The target was a winged helix-turn-helix domain-containing protein from Corynebacterium, with this sequence: MDSDNTPIIDQFRPAVLRVLTDGRERRISELGDEVVRYMGLSPDVLAETVPSGQPRYRNRIAWACSSFAQAGLVFRPKRGRYVISDDGREVDSRNLAEYSEKDMLEWPKWRQYQDEIRERKSSGNAAANLLASSGERSGRTLAAWG

The starting design was an 83-residue minibinder: SEEKMRRFIEKFMKILSSPRLQKKYPGAKELLEKMRKTPEKELIEVLKEAQDQAPGYSFDDDDDDDDDDYNELVANMIDFPLQ

Predicted complex (target, then binder):
């Protein structure tokens, strides 16, 4: 089993906001490169992959951006492109070391999104419920299909 | 709608069948094989939830925009069902 030296997603979230705080629109590939430089990610971290073969750090950066878009901390002008919002700049100004999904509950859009997900599970979306029962506490990763 | 999901499934399977993508993301071939063995009704249910949660993917977007960004977003879809 490969070791997991990649920072957790909660550590990527502040870095993503910091890179975006200048207000410039970025492609996800460009954002990933800048986060590598900002966080000083080692070659060993860059080489770690998730089961698809995607670099783990790229995977976590993409999910951080997705959560921010749902929470209103970034805008998505186009698929794979992100620009920071005023709320995102406010979070960046706090100079946080970690920023979790639980922390993001301060944002009404994030709470609404979480309510919508919960409602879909309770309304009998059986496939989603079965996938979510794999022991994932955050609901971030669904169970292996099958 | 189911029609929209059928078009997504068809497009997604074509993307996963790309030798270039499979070389870059070996999990694409594994997912494609699973999708071929799964009844369409079940695929629609699973992928509908994954599409809602996965980073920034929409089949209404302009697909000719940027192969690198597109491939990274597809990779997130591959990992979501496999996890």
């Amino acid at each position: 089993m490969d070791s997991d030296n990649t920072p957790i997603i909660d550590q990527f979230r502040p870095a993503v906001l910091r890179v975006l705080t200048d207000g410039r629109e970025r492609r996800i590939s460009e954002l990933g490169d800048e986060v590598v430089r900002y966080m000083g990610l080692s070659p060993d971290v860059l080489a770690e992959t998730v089961p698809s073969g995607q670099p783990r750090y790229r995977n976590r950066i993409a999910w951080a951006c997705s959560s921010f878009a749902q929470a209103g901390l970034v805008f998505r002008p186009k698929r794979g492109r992100y620009v920071i919002s005023d709320d995102g700049r406010e979070v960046d100004s706090r100079n946080l070391a970690e920023y979790s999904e639980k922390d993001m509950l301060e944002w009404p859009k994030w709470r609404q999104y979480q309510d919508e997900i919960r409602e879909r599970k309770s309304s009998g979306n059986a496939a989603a419920n079965l996938l979510a029962s794999s022991g994932e506490r955050s609901g971030r990763t669904l169970a292996a299909w099958g | 709608s189911e029609e929209k999901m059928r078009r997504f499934i068809e497009k997604f399977m074509k993307i996963l069948s790309s030798p270039r993508l499979q070389k870059k993301y070996p999990g694409a071939k594994e997912l494609l094989e699973k999708m071929r063995k799964t009844p369409e009704k079940e695929l629609i249910e699973v992928l509908k939830e994954a599409q809602d949660q996965a980073p920034g993917y929409s089949f209404d977007d302009d697909d000719d925009d940027d192969d690198d960004d597109y491939n990274e977003l597809v990779a997130n879809m591959i990992d979501f069902p496999l996890q």

Every structure and outcome here was predicted by computation, and none was confirmed by experiment.

The first step combined p.Gln53Arg and p.Ala54Phe, at neighbouring binder positions that both rested against the target's Trp63. Predicted affinity fell sharply, and the starting design remained the template, the best design so far. The variant could not be placed reliably on the target. Larger side chains may have crowded the tryptophan, but either substitution could have been responsible.

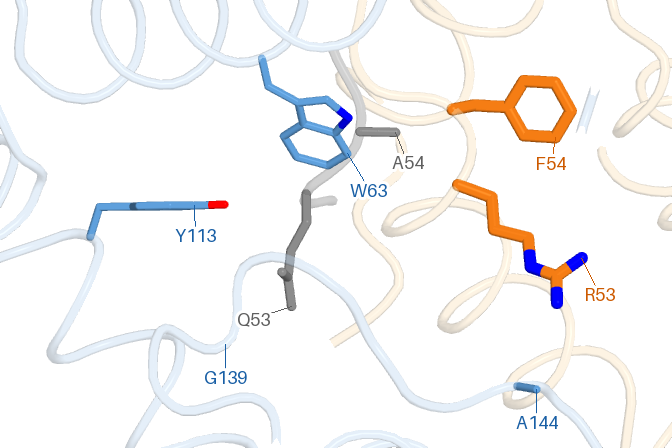
Binder substitutions p.Gln53Arg and p.Ala54Phe overlaid on the template's pose near target Trp63 and Tyr113, with old side chains gray, new ones orange and target residues blue. Throughout, dashed lines are the polar contacts of just the one model drawn; the description keeps to bonds found in a majority of the models.

Next, p.Asp66Leu changed a loop residue with no steady partner, and p.Leu73Met changed a helix 5 residue lying against the target's Arg79 and Gly80. Again predicted affinity fell steeply. No dependable binding arrangement emerged, so contacts could not explain the loss.

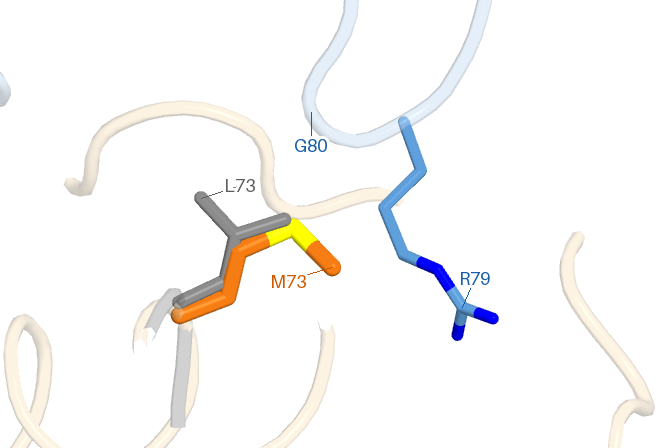
Binder p.Leu73Met beside target Arg79 and Gly80.

In step three, p.Asp52Phe replaced a helix 4 aspartate that formed a salt bridge with target Arg120, while p.Ser58Asn replaced a loop serine that grazed target Arg79. Predicted affinity rose, and this variant became the template. Phe52 nestled against the target's Tyr113, Glu116, Ile117 and Arg120, with a backbone hydrogen bond to Tyr113, whereas Asn58 only brushed target Arg76. Covering that helix with an aromatic ring plausibly outweighed the lost salt bridge, although neither substitution was tested alone.

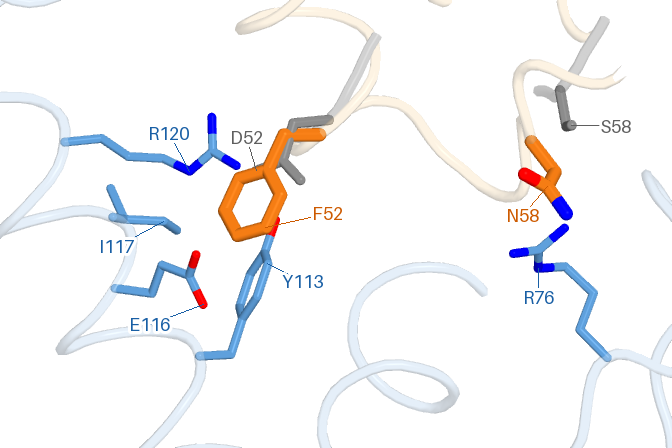
Binder p.Asp52Phe and p.Ser58Asn with target Arg76, Tyr113, Glu116, Ile117 and Arg120.

Step four paired p.Leu31Ile in helix 3 with p.Glu72Asp in helix 5. Leu31 had touched target Trp145, and Glu72 had leaned on target Arg58 while its backbone hydrogen-bonded to target Gln54. The result was a large fall in predicted affinity, with no trustworthy model of the complex. Both substitutions preserved chemical character, so side-chain shape or reach may have mattered.

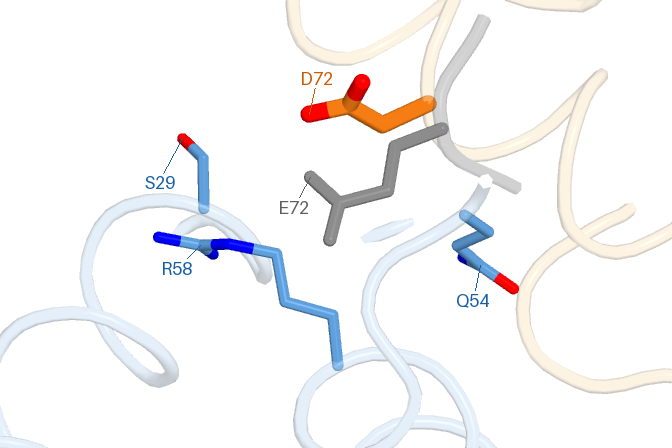
Binder p.Glu72Asp among target Ser29, Gln54 and Arg58.

Then came p.Phe52Leu, at the ring covering the target's Tyr113 helix, and p.Leu73Arg, at the leucine touching target Arg79. Predicted affinity fell far below the template's, and the binder's placement became uncertain. Less aromatic surface and a new positive charge beside an arginine were both plausible causes.

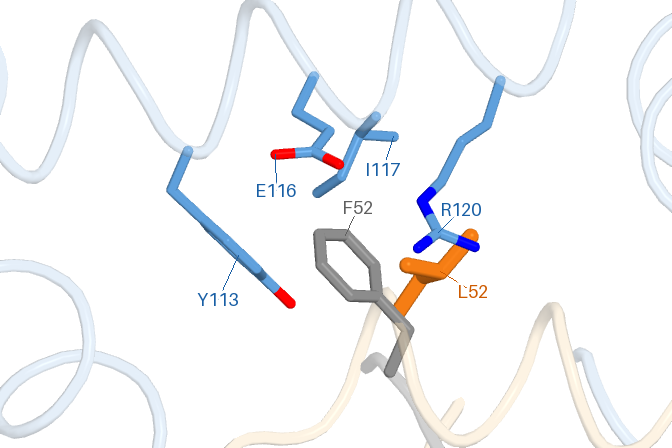
Binder p.Phe52Leu overlaid on the template's pose, with target Tyr113, Glu116, Ile117 and Arg120.

Step six introduced p.Gln53Arg, where the glutamine now lay against target Ile117, and p.Asn58Gln, where the asparagine skimmed target Arg76. Predicted affinity rose, and both were carried forward. Arg53 kept the Ile117 contact, Gln58 lightly touched target Arg76 and Arg79, and binder Glu72 reached target Ile28, while some contacts elsewhere were lost. These shifts gave no clear reason for the gain. Arginine's acceptance here did cast suspicion on Phe54 in the first step.

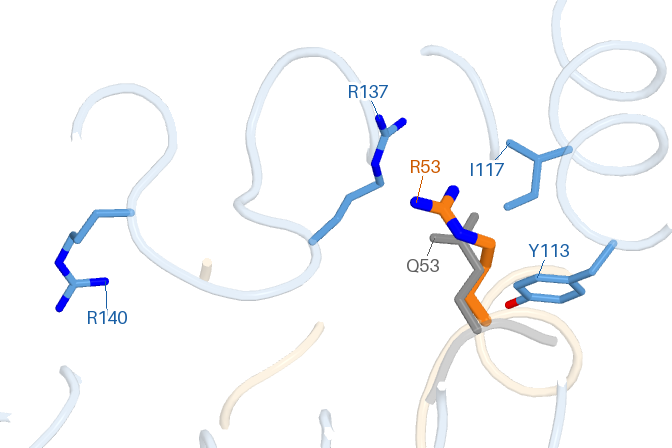
Binder p.Gln53Arg near target Tyr113, Ile117, Arg137 and Arg140.

In step seven, p.Tyr25Asn altered a loop tyrosine lying on the target's Gly53 and Gln54, and p.Arg53Ser altered the arginine beside target Ile117. Predicted affinity fell heavily, leaving no reliable structure to inspect. Both replacements were smaller and polar, so packing may have suffered at either site.

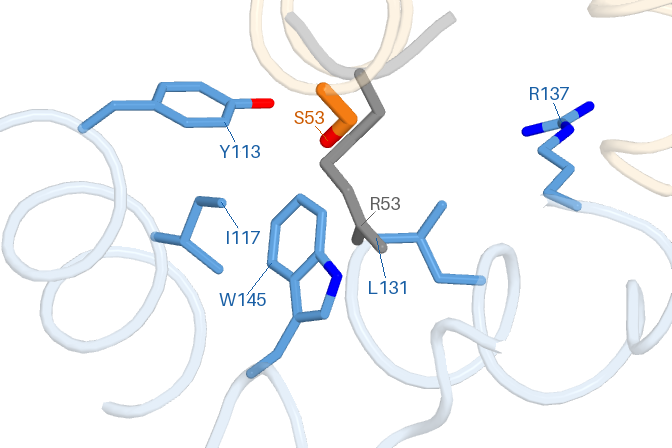
Binder p.Arg53Ser near target Tyr113, Ile117 and Trp145.

Step eight brought p.Phe52Ile, facing the target's Tyr113 helix, and p.Glu72Asn, at a glutamate that touched target Ile28 and formed a salt bridge with target Arg58. A steep fall in predicted affinity followed, and the bound arrangement was unresolved. Isoleucine may have been a poor stand-in for a flat ring, and asparagine lacked glutamate's charge and reach.

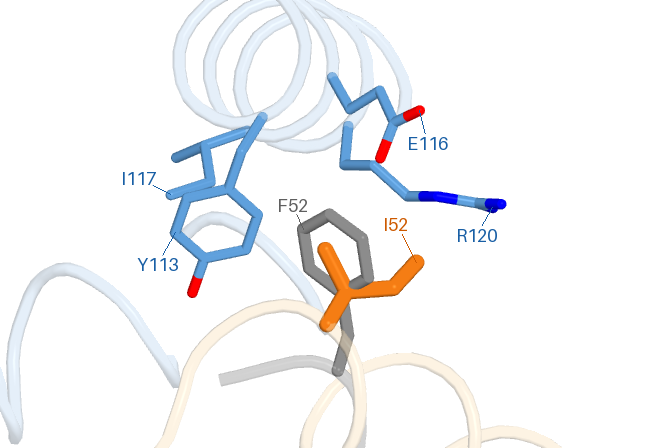
Binder p.Phe52Ile facing target Tyr113, Glu116, Ile117 and Arg120.

Step nine was a single substitution in helix 5, p.Asp79Ala. The aspartate had sat against the target's Val50 and Ser52, hydrogen-bonding to Ser52 and Asn59. Predicted affinity rose, making this the new template. Ala79 touched target Gln54, and binder Asp69 gained a hydrogen bond to the backbone of target Ile28. The aspartate's hydrogen bonds perhaps never repaid the cost of stripping water from its charge, and alanine also suits a helix better.

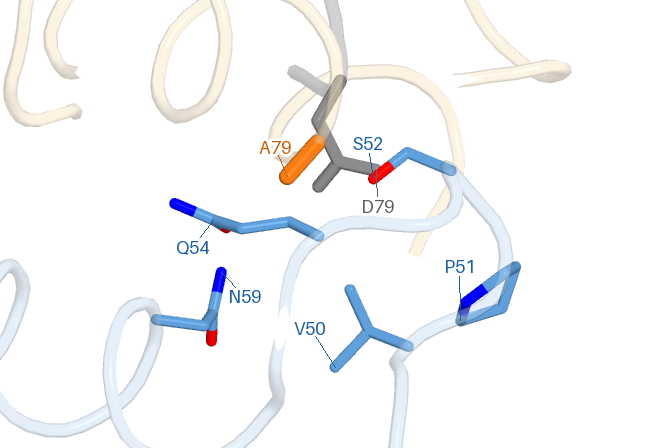
Binder p.Asp79Ala with target Val50, Ser52, Gln54 and Asn59.

The tenth step made two loop substitutions: p.Ala54Phe, against target Trp63, and p.Tyr57Asp, at a residue without a consistent partner. Predicted affinity fell by a wide margin. Phe54 spread across target Ala62, Trp63 and Ser66, and Asp57 grazed target Arg79. However, binder Pro55 lost target Ala62, while Phe52 lost target Ile117 and its hydrogen bond to Tyr113. The added ring seemed to gain contacts at its neighbours' expense.

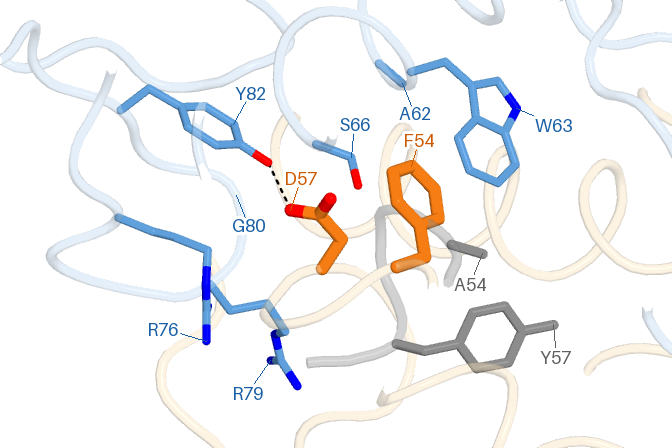
Binder p.Ala54Phe and p.Tyr57Asp with target Ala62, Trp63, Ser66 and Arg79.

Step eleven joined p.Gln58Asn, where the glutamine rested on target Arg76, with p.Glu72Ile, where the glutamate met target Ile28 and Ser29. Predicted affinity fell sharply, and no convincing complex was found. Since an earlier template had carried Asn58, the branched, nonpolar Ile72 was the likelier cause.

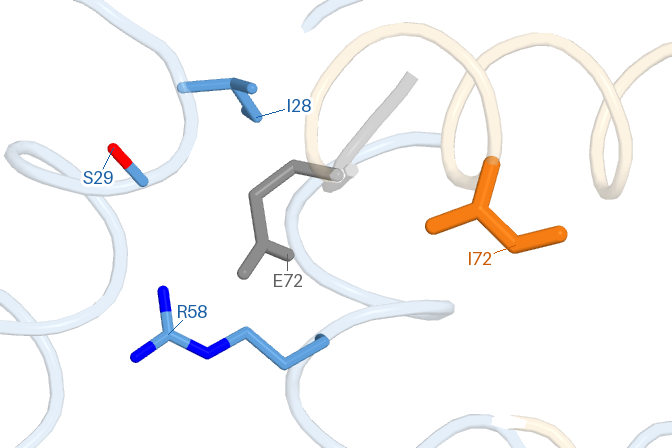
Binder p.Glu72Ile overlaid on the template's pose, with target Ile28, Ser29 and Arg58.

In step twelve, p.Ala54Phe and p.Gln58Asn changed the residues touching target Trp63 and Arg76, respectively. The fall in predicted affinity was again large. Asn58 only brushed target Arg79. Phe54 covered target Ala62, Trp63 and Ser66, binder Pro55 lost the first two of these, and the backbone hydrogen bond of Phe52 moved from target Tyr113 to Gln70. This repeated pattern suggested crowding at binder position 54.

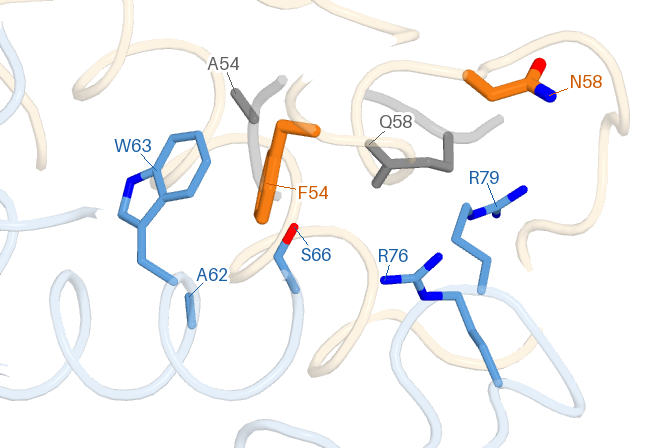
Binder p.Ala54Phe and p.Gln58Asn with target Ala62, Trp63, Ser66, Arg76 and Arg79.

Step thirteen combined p.Asp60Glu, at a loop residue with no lasting contact, and p.Met77Ala, at a helix 5 residue that just reached target Arg79. Predicted affinity fell. Neither new residue held a steady contact, but the binder shifted, losing the backbone hydrogen bond from Gly56 to target Arg79 and bringing Arg53 near the like-charged target Lys121. Residues at the margin may thus have helped position the interface.

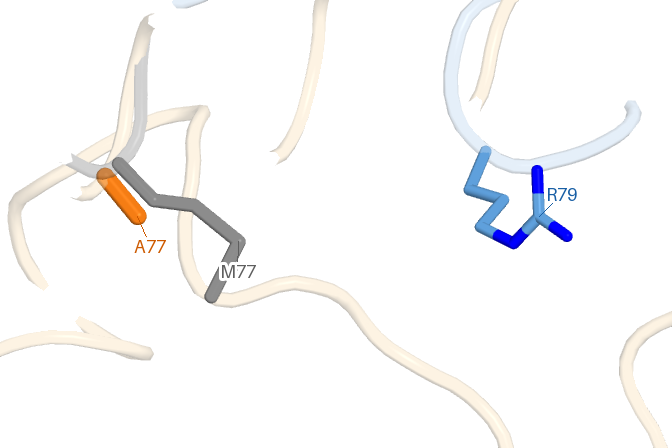
Binder p.Met77Ala beside target Arg79.

Step fourteen coupled p.Ala54Phe, beside target Trp63, with p.Leu73Glu, beside target Arg79. Predicted affinity fell a long way. In a shifted complex, Phe54 lay on target Trp63 and Ser66, and Glu73 left Arg79 to touch target Ile28 and hydrogen-bond to target Tyr82. Binder Pro55 again lost target Ala62 and Trp63, which fitted the crowding explanation, though Glu73 could have contributed.

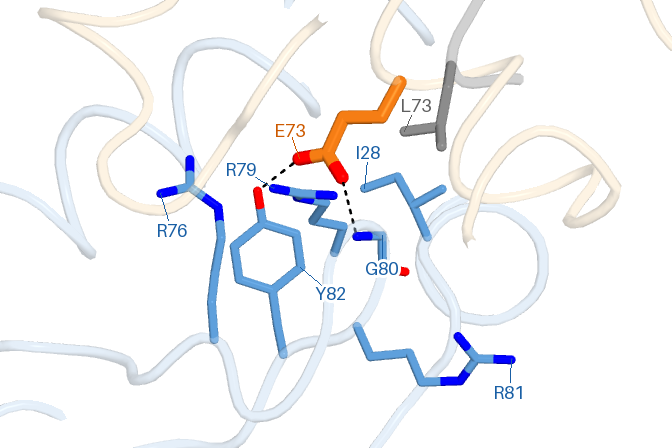
Binder p.Leu73Glu among target Ile28, Arg79, Gly80 and Tyr82.

In step fifteen, p.Phe52Leu replaced the ring on the target's Tyr113 helix, and p.Gly56Asn replaced the loop glycine whose backbone bonded to target Arg79. Predicted affinity fell greatly. Leu52 retained only target Arg120, while Asn56 touched Arg79 and hydrogen-bonded to the backbone of target Gly80. Leucine apparently could not cover the same patch, and losing glycine may also have strained the loop.

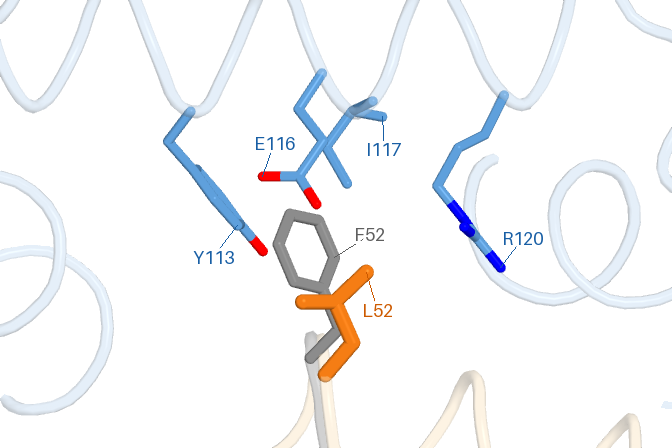
Binder p.Phe52Leu facing target Tyr113, Glu116, Ile117 and Arg120.

Step sixteen made p.Gln58His alone, at the loop glutamine resting on target Arg76. Predicted affinity fell. His58 hydrogen-bonded to Arg76 and engaged target Arg79 through packing and a backbone hydrogen bond. Meanwhile, binder Gly56 lost its bond to Arg79, and binder Asp69 lost part of its hold on target Ser29. The local gains probably cost more elsewhere than they returned.

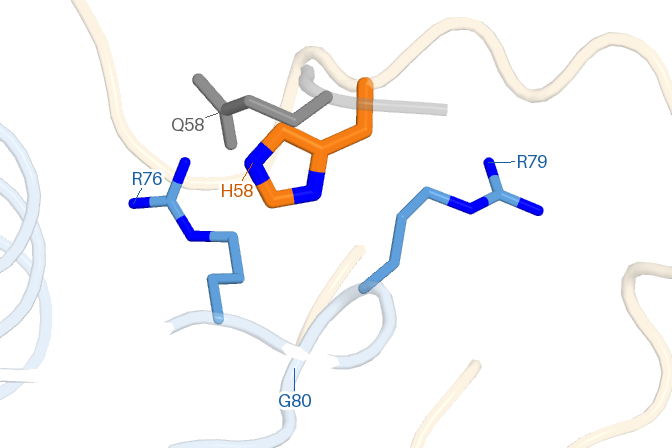
Binder p.Gln58His with target Arg76, Arg79 and Gly80.

The best design was therefore the template from step nine, carrying p.Asp52Phe, p.Gln53Arg, p.Ser58Gln and p.Asp79Ala relative to the start. Its interface was modelled with confidence, and its predicted affinity had risen far above the starting design's. Its sequence was: SEEKMRRFIEKFMKILSSPRLQKKYPGAKELLEKMRKTPEKELIEVLKEAQFRAPGYQFDDDDDDDDDDYNELVANMIAFPLQ

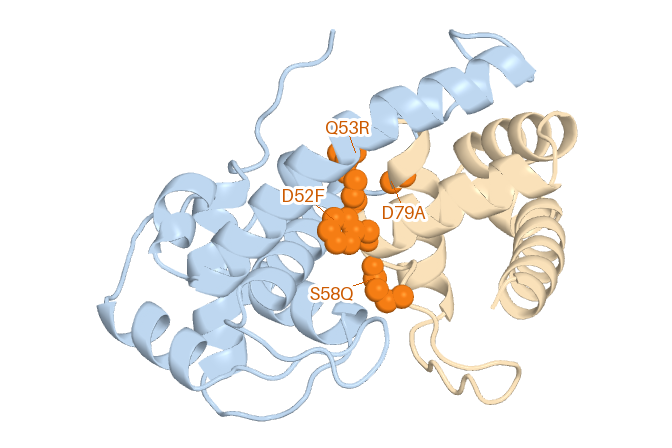
The whole final complex, with the target pale blue, the binder pale orange and side chains that differ from the start as orange spheres.

Taken together, the predictions favored an aromatic ring at binder position 52, covering the target's Tyr113, Glu116, Ile117 and Arg120. Beside target Trp63, they favored a small Ala54 that left room for Pro55, followed by Gly56 with its backbone bonded to target Arg79. Binder Arg53 and Gln58 were favored as a pair. In helix 5, the preferences were Glu72 near target Ile28 and Ser29, a nonpolar Leu73 against target Arg79, and a small, neutral Ala79 by target Gln54. Binder Tyr25 also rested on that glutamine. Polar anchors that were never varied completed the picture, including binder Glu49 with target Arg120, binder Asp69 with target Ile28 and Ser29, and binder Asn76 with target Gln54.

In the binder, the predictions argued against leucine or isoleucine at 52, a bulky ring at 54, and the replacements tried at 25, 56, 72 and 73, although all of these came in paired substitutions. Histidine at 58 and aspartate at 79 were disfavored in isolation, and both showed that extra hydrogen bonds at one residue could accompany a lower predicted affinity overall.